The target is the chloroplast large ribosomal subunit protein uL29c of Phaeodactylum tricornutum: MSLPAFTEISSFSNTEISVAIIETENQLFNLRFKKATRQSFKSHEIKNAKRRLAQLKTLLSLRLENLDQKDDNLINTLITN

The starting design is an 80-residue minibinder: MSELSEESRRRRRRRRRALLEIIRSIRAAYRSIVRRNGSPAQARYLERVKRRLVGWPLRIFRRVERRVRAEELAAARRRN

The two are predicted to dock like this:
């Protein structure tokens, strides 16, 4: 059930999406650094960060492929593709 | 009589504007986060991320432009 998350994220500005991608990549770096230095972390945090990153990249890709379409079709494209 | 031509030009401008907005946003976010972090290793990692994210929208944009051009050529052939 990722449809509600895409709907919420689909209203984000380009700035908000870009910040979220960079911040999620930074979070992944920190989590991997903790793993490499034997610091405590929860393994699901890495999995969740990877999933969020995939969602954000999918939204950005969809926006770029549908730049001349209305935002409503973004949701339909995510569902049917 | 020029409605289709003007619509096509408007779509191209919209696509280009959106691409530039995305690239500018990626660079601004990168600068903001690097400014907050003091680690050289973290800055190097984020610079690589920034380079990938700038290149990726460009590849998608080129693919879309090729698709639109092919559709326009196909439409022109149907008139013959």
């Amino acid at each position: 059930m990722s449809l509600p998350a895409f709907t919420e994220i689909s209203s984000f500005s380009n700035t908000e999406i870009s910040v979220a991608i960079i911040e999620t990549e930074n979070q992944l770096f920190n989590l991997r650094f903790k793993k490499a230095t034997r610091q405590s972390f929860k393994s699901h945090e890495i999995k969740n960060a990877k999933r969020r990153l995939a969602q954000l990249k999918t939204l950005l890709s969809l926006r770029l492929e549908n730049l001349d379409q209305k935002d409503d079709n973004l949701i339909n494209t995510l569902i049917t593709n | 009589m020029s409605e289709l031509s003007e619509e096509s030009r408007r779509r191209r401008r919209r696509r280009r504007r959106a691409l530039l907005e995305i690239i500018r946003s990626i660079r601004a976010a990168y600068r903001s986060i690097v400014r907050r972090n003091g680690s050289p290793a973290q800055a190097r990692y984020l610079e690589r991320v920034k380079r990938r994210l700038v290149g990726w929208p460009l590849r998608i944009f080129r693919r879309v432009e090729r698709r639109v051009r092919a559709e326009e050529l196909a439409a022109a052939r149907r008139r013959n």

The site runs along two helical stretches of the target, roughly N14 to R32 and K57 to E65, and into the loop carrying L67 and D68. Target I21, I22, L60 and L64 offer a hydrophobic centre, flanked by E25, N26 and F29 at one end and the acidic E65 and D68 at the other. The binder lays two helices across this surface. All structures and effects on binding described here are computed predictions, and none has been measured. Each step is compared with the parent sequence, meaning the best design up to that point.

The first step, Q42N in binder helix 2, ranks far worse. In the parent sequence, Q42 hydrogen-bonds to target N26 and rests against target F29, whereas the variant cannot be placed on the target with confidence. Asparagine keeps the amide but is one methylene shorter, which suggests that reach matters here.

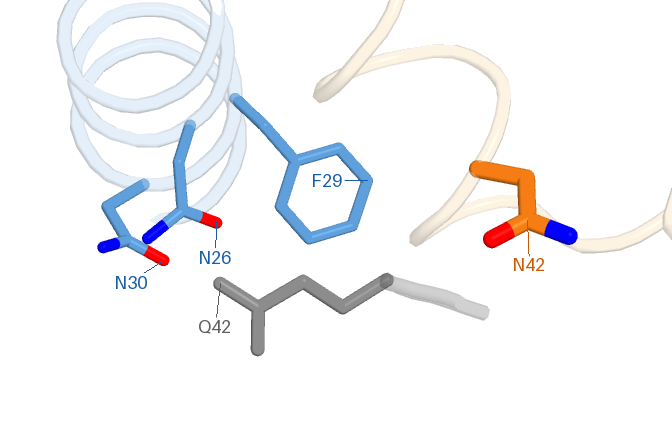
Q42N laid onto the parent pose near target N26, F29 and N30, with the old side chain gray, the new one orange and target residues blue. Dashes in these pictures mark polar contacts in a single prediction; a bond that most other predictions lack is treated as absent in the text.

Q42D, at the same position, also ranks far worse and yields no reliable complex. Aspartate is as short as asparagine, carries a negative charge and has no side-chain hydrogen-bond donor. It is plausibly a poor substitute both in the bond to target N26 and beside the ring of target F29.

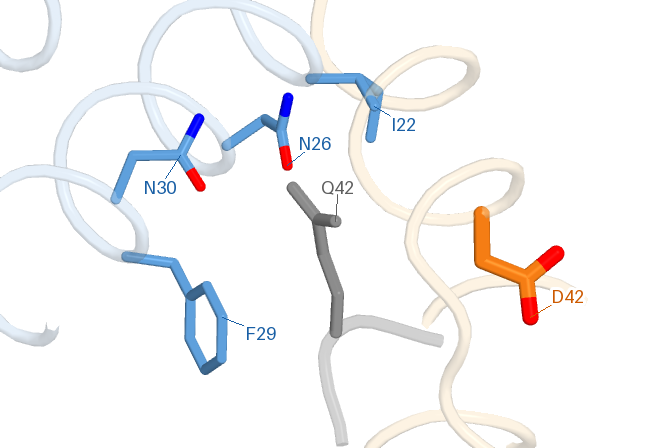
Q42D laid onto the parent pose, with target I22, N26, F29 and N30.

Further along helix 2, R63D leaves the ranking about the same. The arginine forms a salt bridge with target E65, while the aspartate makes no lasting contact, and binder I22 also loses its packing against target L60. That a charge reversal costs so little suggests that this bridge is dispensable. The parent sequence is retained.

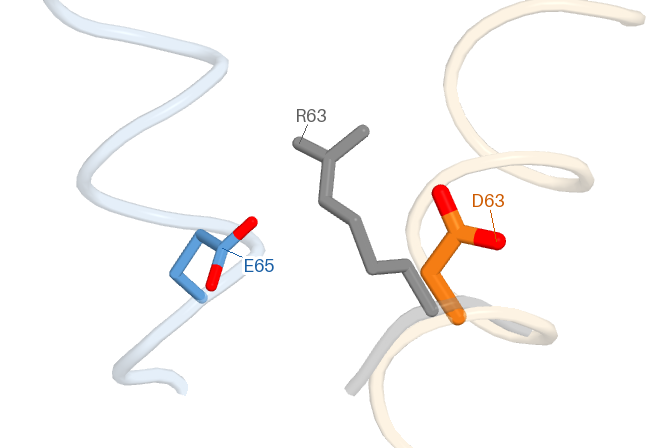
R63D beside target E65.

With Q42L, the design ranks worse. Leucine could in principle lie against target F29 as glutamine does, but it cannot hydrogen-bond to target N26, and the binder's placement becomes uncertain. The loss is smaller than with asparagine or aspartate, perhaps because a hydrophobic side chain of this size preserves part of glutamine's role.

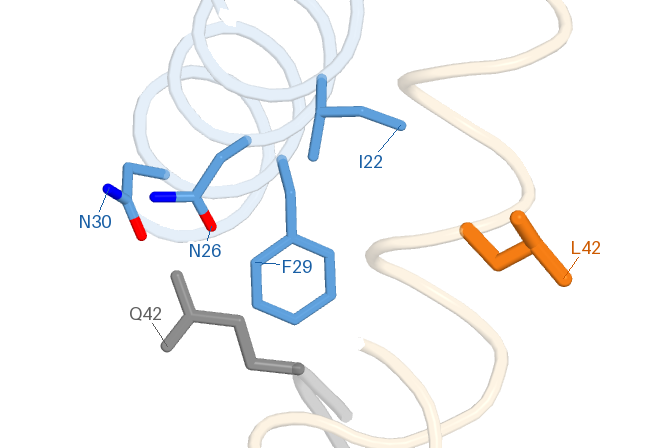
Q42L laid onto the parent pose, with target I22, N26, F29 and N30.

The next step combines I26K in helix 1 with L46I in helix 2, and ranks far worse. Beforehand, binder I26 only grazes target S18, and binder L46 lies against target N26; afterwards, no dependable arrangement emerges. Lysine may bring charge too near the hydrophobic centre, and isoleucine's branching may disturb the packing, but the two effects cannot be separated.

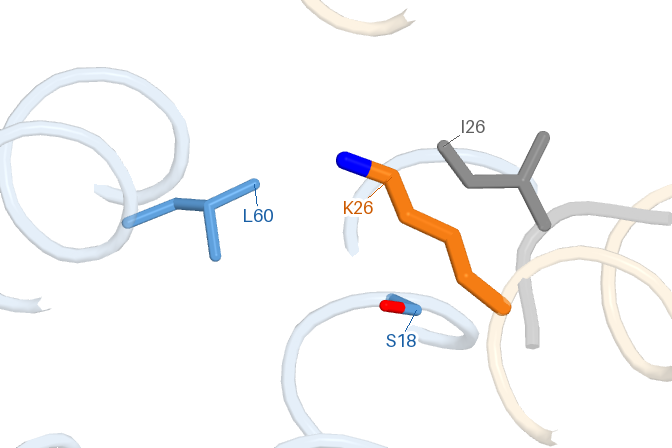
I26K with target S18 and L60.

L46Y and L53V, both in helix 2, together rank worse. In the parent sequence these leucines meet target N26 and target I21 and I22, respectively. The variant has no trustworthy pose, so the cause is a matter of inference: tyrosine may be too bulky for the first location, valine too short for the second, or both.

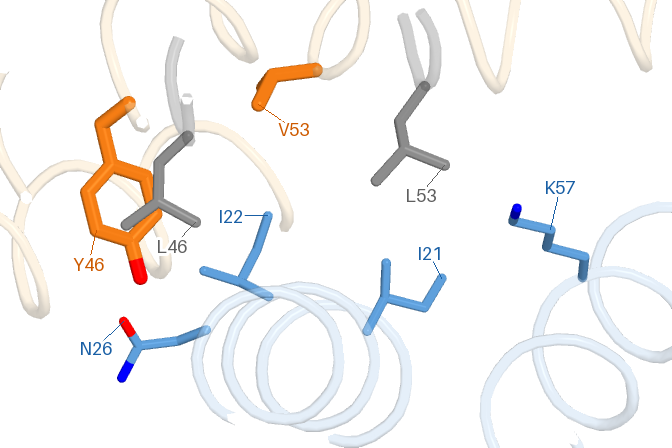
L46Y and L53V with target I21, I22, N26 and K57.

Back at binder position 42, Q42V ranks far worse, and the complex is again poorly defined. Valine has no amide to offer target N26 and probably too little length to reach target F29. Taken together, the asparagine, aspartate, leucine and valine variants suggest that glutamine suits this position by combining length with a neutral polar tip.

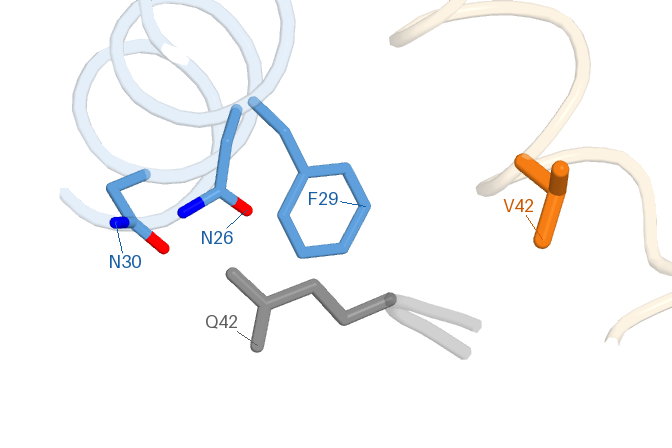
Q42V laid onto the parent pose, with target N26, F29 and N30.

In helix 1, the replacement S25Y ranks far worse. The serine sits against target T15 and hydrogen-bonds to it, while the tyrosine variant finds no convincing fit. Both side chains carry a hydroxyl, but tyrosine holds it beyond a large ring, which probably cannot be accommodated where the chains approach so closely.

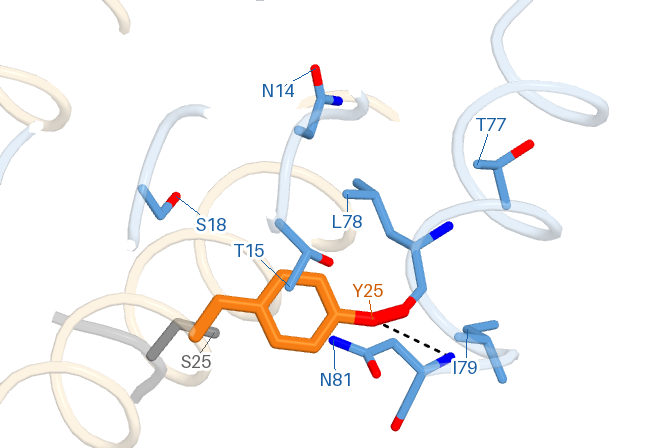
S25Y with target N14, T15, S18, T77, L78, I79 and N81.

R67Y, in helix 2, ranks worse than the parent sequence. The arginine donates a hydrogen bond to the backbone of target E65, and with tyrosine the binding mode is left in doubt. A rigid, uncharged aromatic group may suit this acidic edge less well than a flexible, positive one.

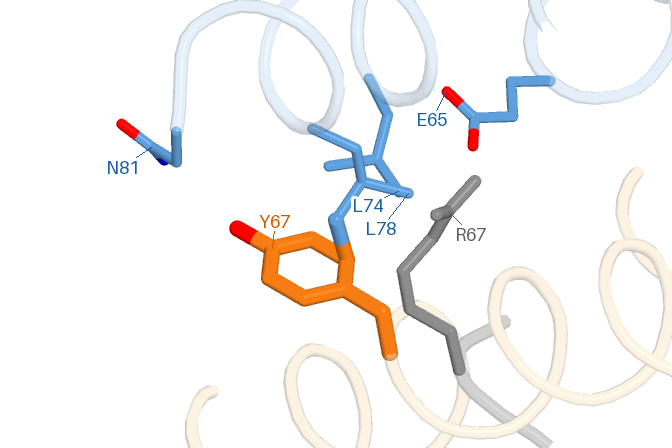
R67Y with target E65, L74, L78 and N81.

The ranking is essentially unchanged by R14K in helix 1. Binder R14 only brushes target L67 and D68, and the lysine retains a similarly faint contact with L67. The positive charge is conserved and there seems to be little packing to lose. The replacement is not carried forward.

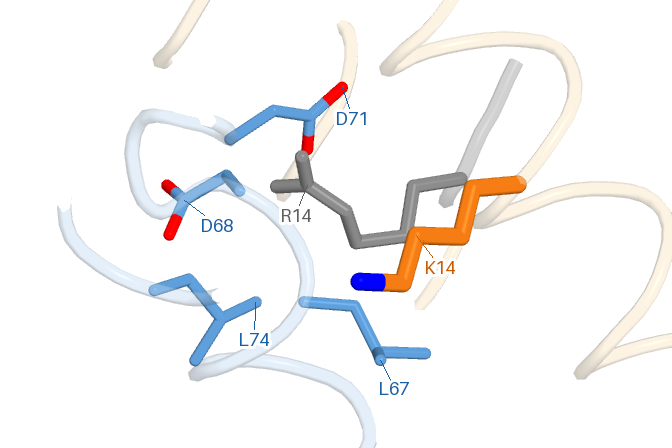
R14K with target L67, D68, D71 and L74.

Pairing R14H with R67K also ranks about level with the parent sequence, which stays in place. Histidine settles against target L67, but lysine does not maintain the arginine's bond to the backbone of target E65, and binder P57 loses contact with target L64. Gains and losses may cancel, or each may be small. In this combination, at least, the backbone bond is not essential, so its loss alone may not explain R67Y.

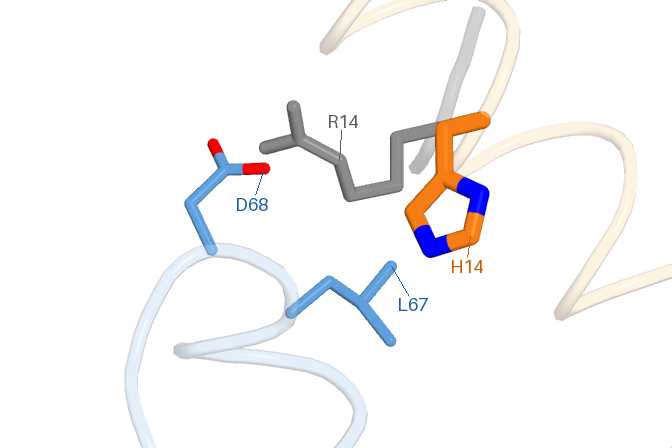
R14H with target L67 and D68.

R15E and N37E, introduced together in helix 1, rank far worse, leaving no credible pose. Binder R15 ordinarily lies along target L67 and forms a salt bridge with target D68, whereas binder N37 scarcely reaches target N26. Repulsion between the new E15 and target D68 is a natural explanation, although a contribution from N37E cannot be excluded.

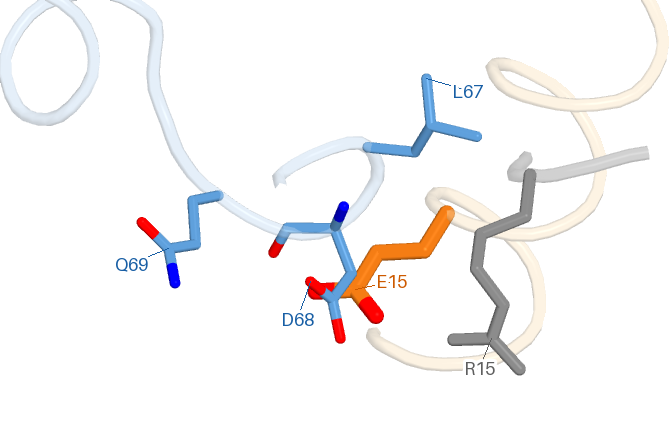
R15E laid onto the parent pose, with target L67, D68 and Q69.

A step joining L46S and P57R in helix 2 likewise ranks far worse. The original residues contact target N26 and L64, respectively, and the variant cannot be positioned reliably. Serine removes most of leucine's packing surface, while arginine brings a long, charged side chain to a hydrophobic patch. Either could account for the result.

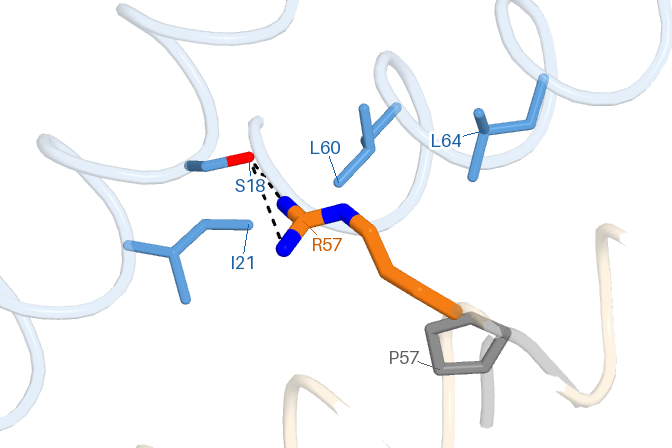
P57R with target S18, I21, L60 and L64.

L19H, in helix 1, ranks far worse. Binder L19 has no persistent contact with the target and the variant has no well-defined pose, so the contacts do not explain this outcome. One possibility is that leucine supports the packing between the binder's own helices, which the more polar histidine would disturb.

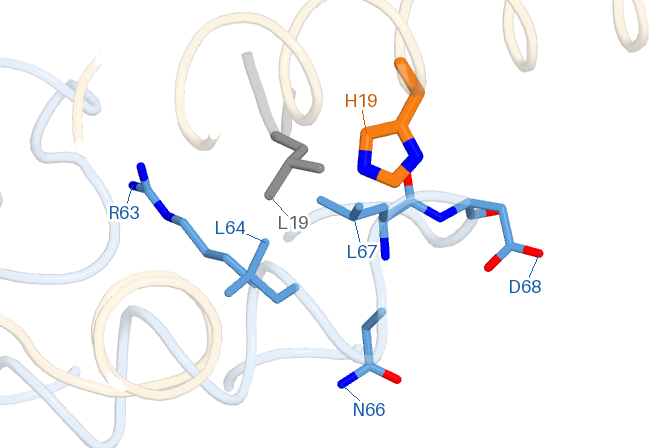
L19H laid onto the parent pose, with target R63, L64, N66, L67 and D68.

The adjacent replacements G55A and W56M, in helix 2, rank better, and both enter the parent sequence. Binder position 55 makes no stable target contact as either glycine or alanine. At position 56, tryptophan spans target K57, L60 and S61, whereas methionine keeps only L60; binder I22 also loses its contact with target L64. The improvement therefore does not follow from added contacts. Alanine favors a helix more than glycine does, and flexible methionine may fit against target L60 more easily than a rigid indole, but neither replacement is tested alone.

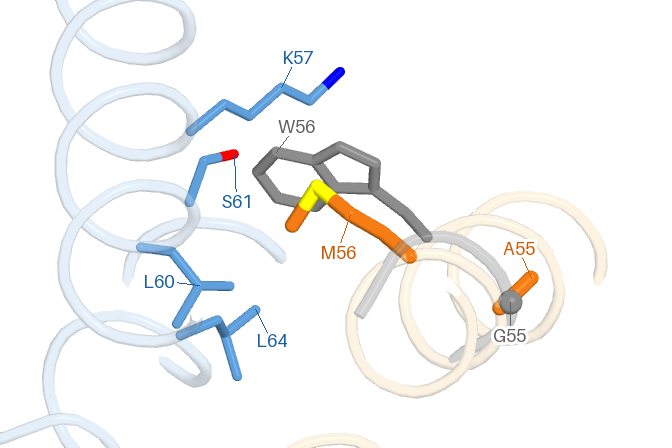
G55A and W56M with target K57, L60, S61 and L64.

Against this new parent sequence, P57V ranks far better and is carried forward. Valine contacts target L64 just as proline does, and the differences appear elsewhere: binder I26 now meets target I22, and binder F61 meets target L67, while binder I60 gives up its contact with target E65. Proline lacks a backbone amide hydrogen and tends to bend a helix, so removing it may let helix 2 adjust and seat both helices more closely on the hydrophobic surface. The earlier P57R also removes the proline, but it adds a charge and comes with L46S, either of which could outweigh that benefit.

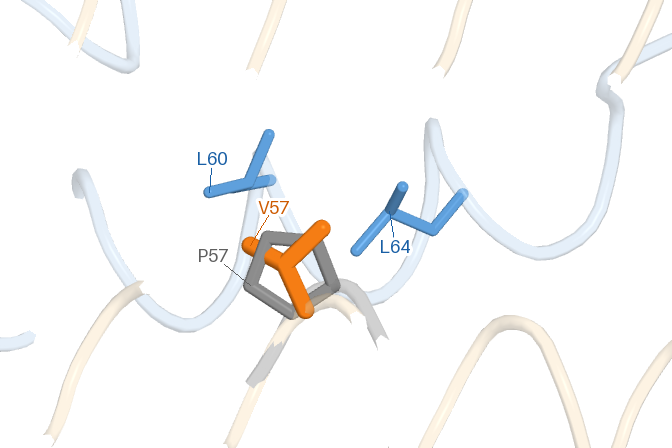
P57V, with the old binder laid onto the new pose, beside target L60 and L64.

M1P, in the loop at the binder's amino terminus, makes no appreciable difference to the ranking and is not adopted. Neither methionine nor proline engages the target there, and a proline at the very start of the chain has no helix to interrupt.

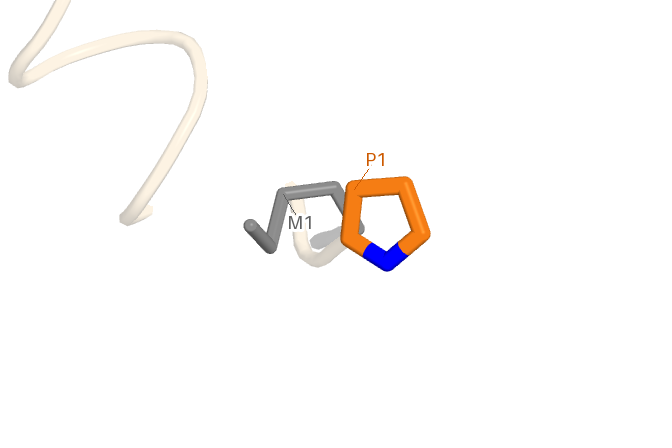
M1P, with no target residue close enough to be drawn.

The best design overall carries G55A, W56M and P57V, ranks far better than the start and has a confidently predicted interface: MSELSEESRRRRRRRRRALLEIIRSIRAAYRSIVRRNGSPAQARYLERVKRRLVAMVLRIFRRVERRVRAEELAAARRRN

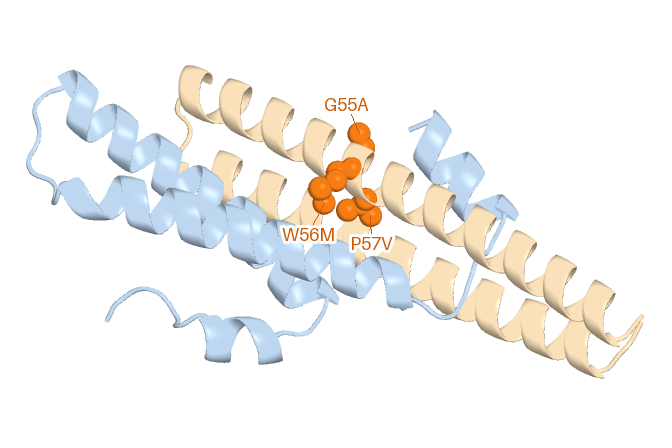
The whole final complex, with the target pale blue, the binder pale orange and the side chains that differ from the start as orange spheres.

The predictions favor a binder that covers the target's hydrophobic centre with nonpolar side chains of moderate size. Binder I26, A29, I33 and L53 gather around target I22, binder M56 meets target L60, and binder V57 and I60 cover target L64, with binder F61 extending the patch to target L67. Helix 2 appears to serve best without glycine or proline in its middle, the clearest evidence being valine in place of proline at position 57.

At one end of the site, the predictions favor glutamine at binder position 42, which in the final model hydrogen-bonds to target N26 and N30 and rests on target F29. Nearby, binder Y45 bonds to target E25 and binder L46 lies against target N26. At the acidic end, binder R11 and R15 lie against target D68, and binder R63 and R67 form salt bridges with target E65, although position 63 tolerates aspartate in the starting design. Position 14 also allows some variation, whereas serine is preferred to tyrosine at position 25, facing target T15.

The changes predicted to weaken binding are shorter or nonpolar residues at binder position 42, tyrosine at 25 or 67, and histidine at 19. On the less direct evidence of paired replacements, the predictions also argue against acidic residues at 15 and 37, positive charge at 26 and 57, and exchanging the leucines at 46 and 53.